Fitting a nanobody to a tandem-type lipoprotein

A surface that mixes charged and hydrophobic side chains poses a chemical problem: a binder must cover the nonpolar patches without leaving nearby charges buried and unpaired. The β-strands of this target, a tandem-type lipoprotein from Bacilli, present such a surface. None of the nanobodies here has been made or assayed; all structures and binding effects are computed.

Target sequence: MKKLYLFLGELIIMSGLTGCETKNKAEIEQSFDKILAIYPTPNLESFYDMEGYRDDEFDNNDKGVWVLHTDMAVSYEIDGDLYSEGAILRLNRNTKKGTGFYFVRKYYKDVKKGVEEKKYPITLDGARIRSIKELDDKKLSEKIKNFQFFVQYGNFKSLNTYENIDKLYNPEVPLYELEYQLTNNDNNVQALRERYEIPTEKSPTLLLKGLGDLEGNSVGYNQLEFTFDKKIDVYFSDSIDFQPLSSEDIINE

Starting nanobody: EVQLVESGGGLVQPGGSLRLSCAASGFPFDRYAMSWVRQAPGKGLEWVADIDADGDLIYYVDSVKGRFTISRDNAKKSLYLQMNSLRAEDTAVYYCARHIGPIPSGRSDYHRGQGTLVTVSS

Both chains are numbered sequentially, without an antibody numbering scheme. Each variant is compared with the current lead, initially the starting nanobody.

1. Y110G removes a CDR3 ring that rests against target L6, F7 and L8. The resulting nanobody is predicted to be a tighter binder than the start. G110 makes no lasting contact, and the nanobody shifts on the target, so the ring may have been holding it in a less favorable position. This variant becomes the current lead.

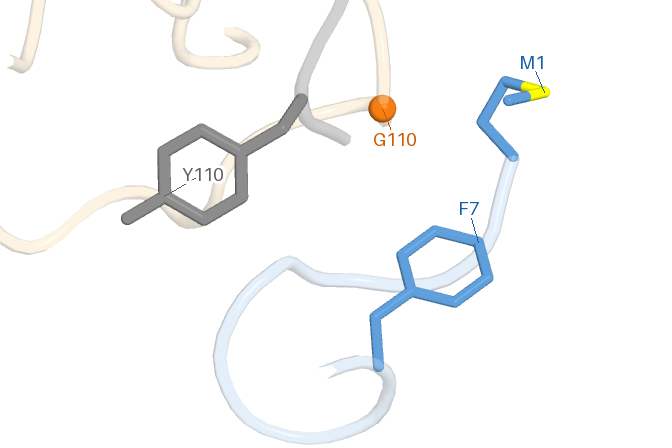
Y110G near target M1 and F7, with the old binder laid onto the new pose (old side chain gray, new orange, target residues blue). Here and below, any dashes link polar atoms that lie close in one sampled model; the discussion ignores those that don't recur across predictions.

2. S108N places an amide where a CDR3 serine grazes target L4. The variant is expected to bind far worse. It has no reliable modelled position on the target, a result that so marginal a contact does not explain. S108 is kept.

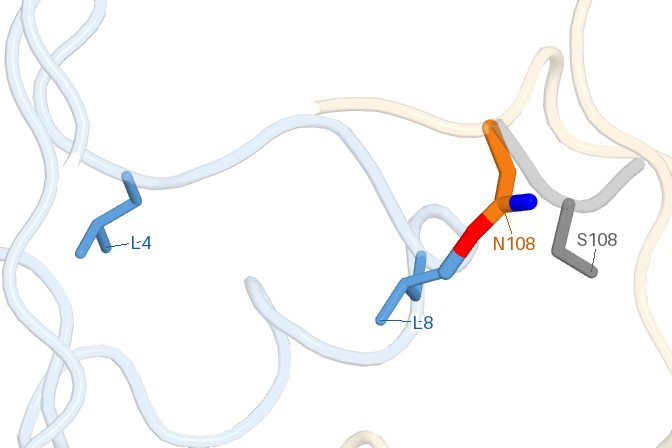
S108N with target L4 and L8.

3. Y59G removes a CDR2 side chain that lies against target Y221 and D241 and hydrogen-bonds to S239. The substitution pushes predicted binding sharply downward. No convincing complex forms, probably because glycine supplies neither packing surface nor hydroxyl and also loosens the backbone. Y59 stays.

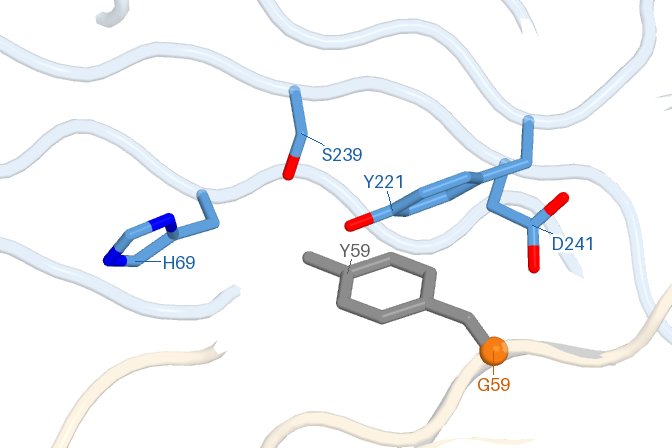
Y59G laid onto the earlier pose, with target H69, Y221, S239 and D241.

4. D56E lengthens a CDR2 aspartate that touches target F101 and forms salt bridges with R105 and K119, close to the like-charged E117. The result is a far looser predicted binder, with no dependable pose. Since the charge is unchanged, the site appears sensitive to where the carboxylate sits. The lead keeps D56.

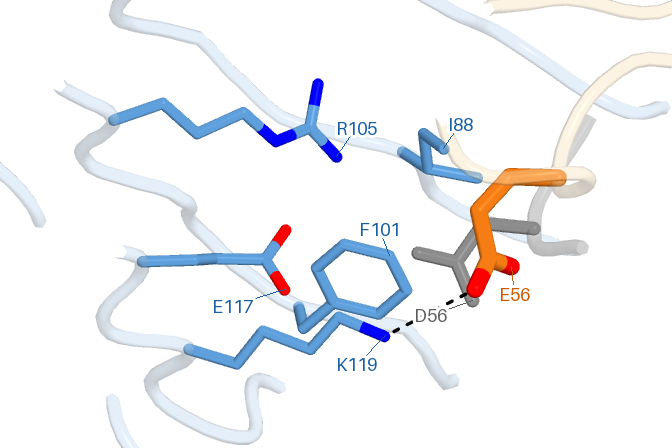
D56E with target F101, R105, E117 and K119.

5. D52E extends another CDR2 aspartate, which only brushes target R105. This variant is computed to bind far worse and is set aside. Its placement is uncertain; perhaps the short side chain supports the shape of the loop, although the contacts do not establish this.

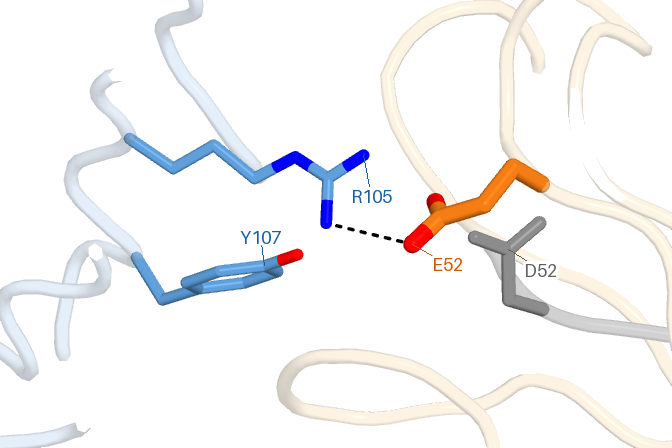
D52E with target R105 and Y107.

6. D52E is now paired with P102M, replacing both the aspartate near target R105 and a CDR3 proline that leans on target Y107. Together they push predicted binding steeply downward, leaving no well-defined complex. Methionine does not rescue D52E, but its own effect cannot be separated. Neither is retained.

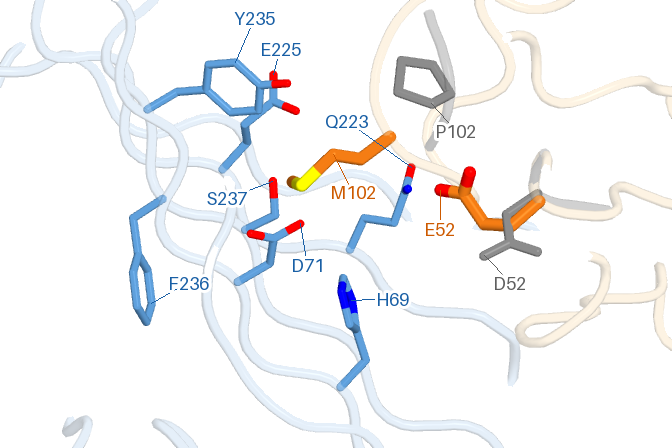
The P102M, D52E variant laid onto the earlier pose, with target H69, D71, Q223, E225 and Y235.

7. R107E reverses the charge of a CDR3 arginine that contacts and hydrogen-bonds to target Y5 while lying near the positive K3. The resulting nanobody is modelled as a far looser binder and cannot be placed reliably. Losing the arginine's interactions apparently outweighs any relief of repulsion. R107 stays.

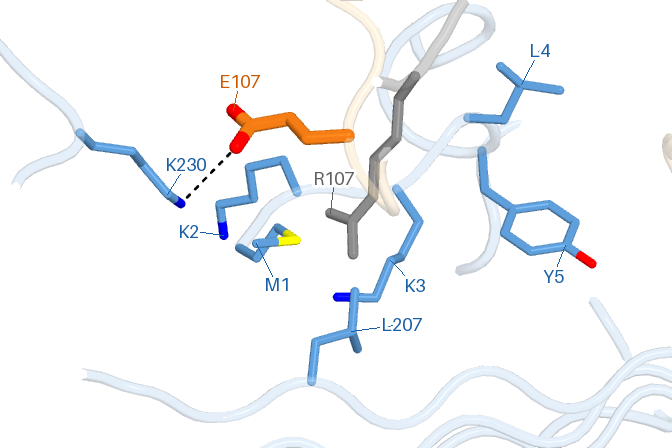
R107E with target K3, Y5, L207 and K230.

8. D54L and S108R arrive together. In CDR2, D54 forms a salt bridge with target R105 but sits near the acidic E117; in CDR3, S108 skims target L4. The variant is predicted to bind far better. L54 nestles against target R105, V115 and E117, R108 finds no stable partner, and framework R87 reaches target E57. Trading repulsion for nonpolar packing at position 54 is a plausible cause, though neither substitution is isolated. Both enter the current lead.

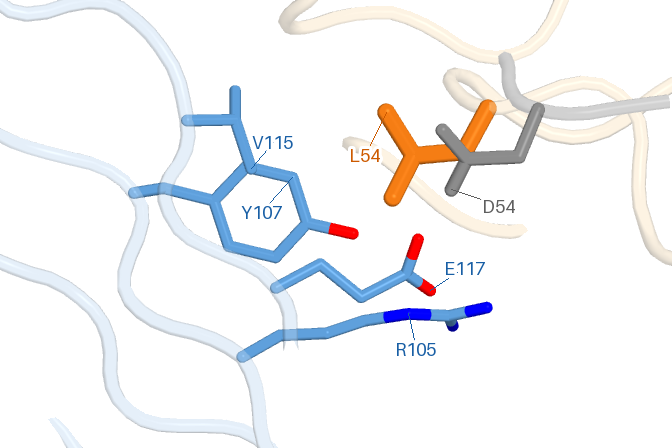
D54L with target R105, Y107, V115 and E117.

9. D56I puts a hydrophobic side chain in place of the CDR2 aspartate that lies by target F101 and E117 and pairs with R105 and K119. Predicted binding falls steeply, and no trustworthy pose emerges. Taken with D56E, this suggests that the position needs both negative charge and short reach. D56 remains.

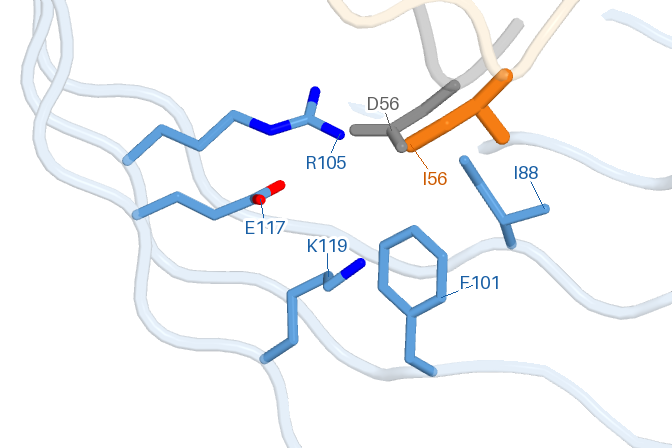
D56I with target F101, R105, E117 and K119.

10. L54F enlarges the CDR2 leucine lying on target R105, V115 and E117. The result is a looser predicted binder than the current lead. The ring keeps those neighbors and adds target Y107, while binder R31 meets target V111. However, binder R87, P102 and S105 lose their respective contacts with target E57, L82 and E225. Extra bulk here seems to disturb the fit elsewhere, and L54 stays.

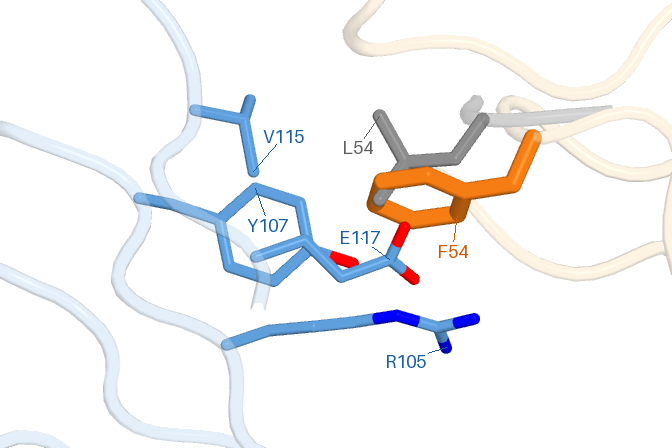
L54F with target R105, Y107, V115 and E117.

11. D30E and P104Q alter two loops. In CDR1, D30 lightly touches target Y107, G114 and V115; in CDR3, the P104 backbone hydrogen-bonds to target Q223. The variant is expected to bind worse. E30 settles against target G114 and V115, and Q104 keeps the backbone bond. Binder R31 gains a hydrogen bond to the target backbone at G80 but loses those at Y108 and G114, along with its packing on G114. Either displacement of R31 or loss of proline's rigidity could be responsible. Both substitutions are dropped.

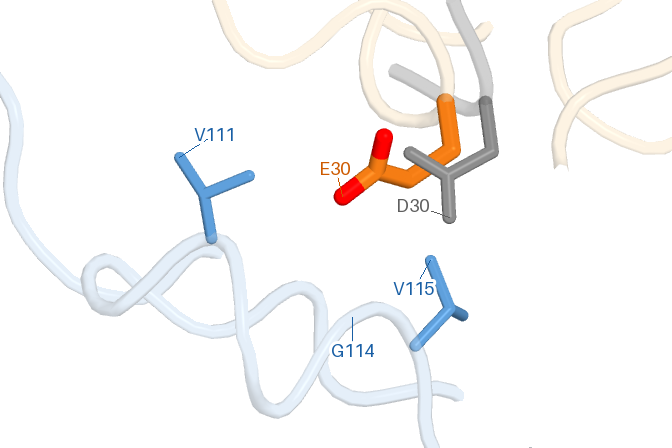
D30E with target V111, G114 and V115.

12. S105K introduces a positive charge where a CDR3 serine hydrogen-bonds to target E225. Predicted binding is essentially unmoved. Lysine lies along target E225 and Y235 without forming a salt bridge; binder Y59 gains packing on target S239, and the binder G106 backbone bonds to E225. These gains may merely offset the lost serine bond. The lead is unchanged.

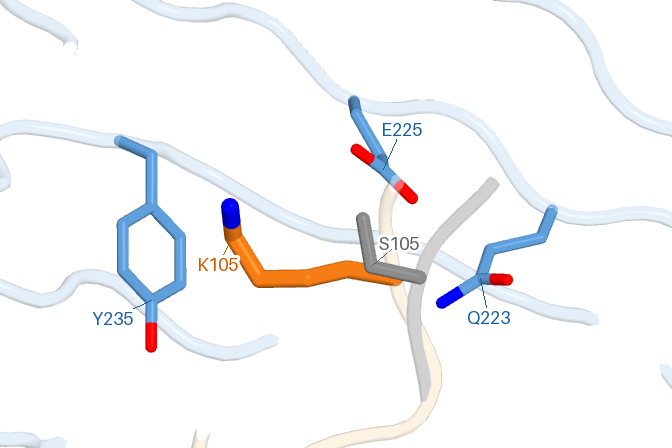
S105K with target Q223, E225 and Y235.

13. S105R replaces the same serine, the partner of target E225, with arginine. The resulting nanobody is predicted to be a tighter binder. Arginine also lies along target E225 and Y235, but adds a salt bridge to E225 and a hydrogen bond to T227. The binder G106 backbone bonds to target K209 and E225, and framework E46 meets target E172, while binder L54 leaves target E117. The broad guanidinium group likely links partners that lysine's single amine does not. This variant becomes the current lead.

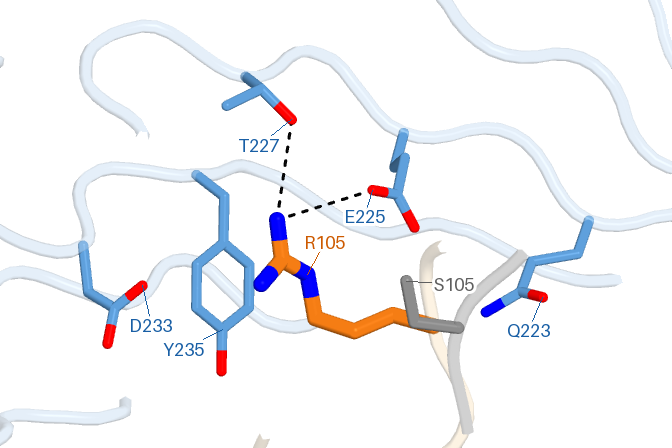
S105R with target E225, T227, D233 and Y235.

14. L54Y and P102L change the CDR2 leucine on target R105 and V115 and the CDR3 proline on target L82 and Y107. The variant is computed to bind far worse, with no credible bound arrangement. A ring at position 54 may again fit poorly, or CDR3 may lose its shape; the two effects cannot be told apart. Neither substitution is kept.

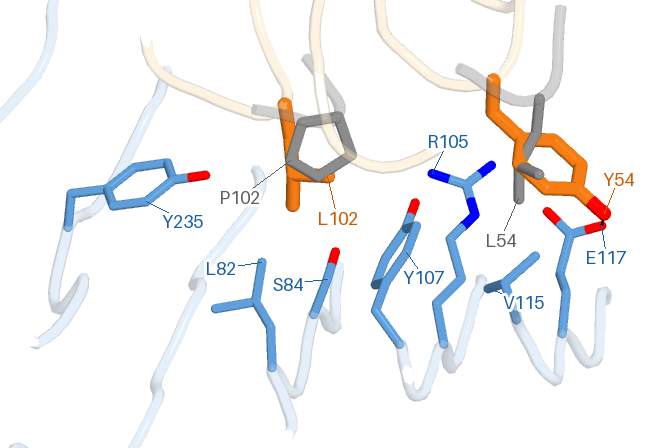
L54Y and P102L with target L82, R105, Y107 and V115.

15. G106H adds a side chain to the CDR3 glycine whose backbone bonds to target K209 and E225. The substitution pushes predicted binding downward. Histidine rests on target F7 and K209 instead, and the nanobody moves. Binder L54 regains target E117 and binder R105 pairs with target D233, but binder E46, W47 and I103 lose target E172, V173 and H69, respectively. Glycine probably permits the close approach that the backbone bonds need, and it is retained.

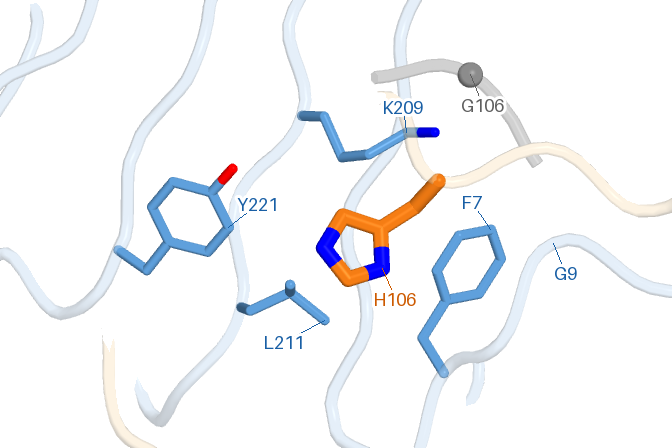
G106H with target F7, K209, L211 and Y221, the old binder laid onto the new pose.

16. R105I replaces the CDR3 arginine that engages target E225, T227 and Y235. The result is a looser predicted binder. Isoleucine touches target Q223 and E225, and framework L45 gains target L8, but the salt bridge and the bond to T227 disappear. Binder I103 also loses target Y235, and G106 its bond to target E225. Nonpolar packing appears a poor exchange for this polar network, so the arginine stays.

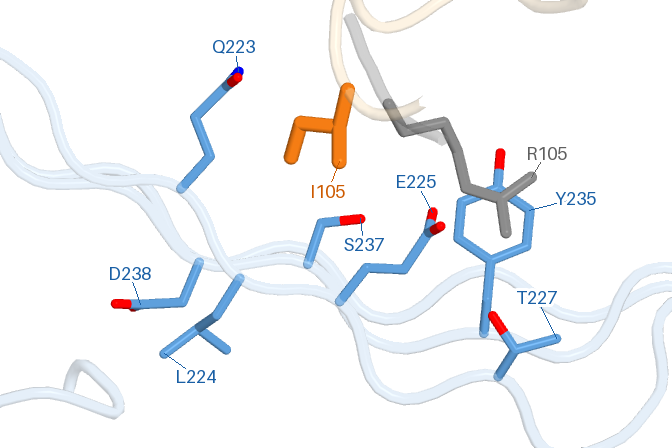
R105I with target Q223, E225, T227 and Y235.

The best design overall is variant 13, which carries D54L, S105R, S108R and Y110G. It is predicted to bind far better than the start, through a confidently modelled interface.

Final sequence: EVQLVESGGGLVQPGGSLRLSCAASGFPFDRYAMSWVRQAPGKGLEWVADIDALGDLIYYVDSVKGRFTISRDNAKKSLYLQMNSLRAEDTAVYYCARHIGPIPRGRRDGHRGQGTLVTVSS

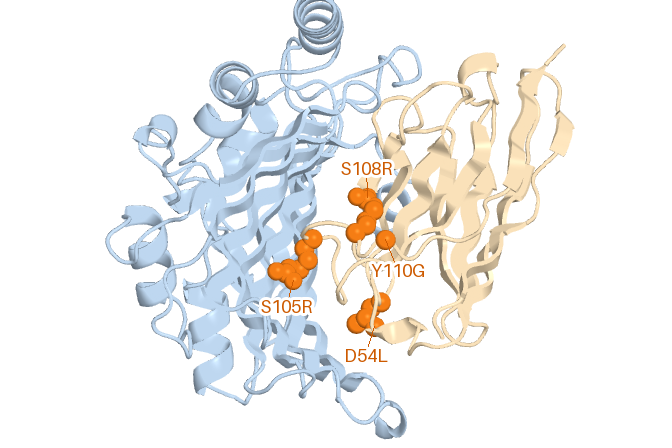
The final complex, with the target pale blue, the binder pale orange and the side chains that differ from the start as orange spheres.

The predictions favor a binder that matches this target's charges with side chains of the right reach. In CDR2, they favor aspartate at 56 for target R105 and K119, tyrosine at 59 for target Y221, S239 and D241, and aspartate at 52. Leucine suits position 54, although its gain is seen only alongside S108R. In CDR3, they favor arginine at 105 for target E225 and T227, glycine at 106 for backbone hydrogen bonds, glycine over tyrosine at 110, and arginine at 107, which pairs with target D166 and E177 in the final model. Binder R31, W47, K65, R87 and I103 also contribute modelled contacts, though none is varied.

The predictions argue against lengthening the aspartates at binder positions 52 and 56, replacing the charges at 56 or 105 with isoleucine, stripping the ring from 59, reversing the charge at 107, placing asparagine at 108, or adding rings at 54 or 106. The prolines at 102 and 104 are changed only in combinations, all predicted to bind more weakly, so keeping them is the cautious choice.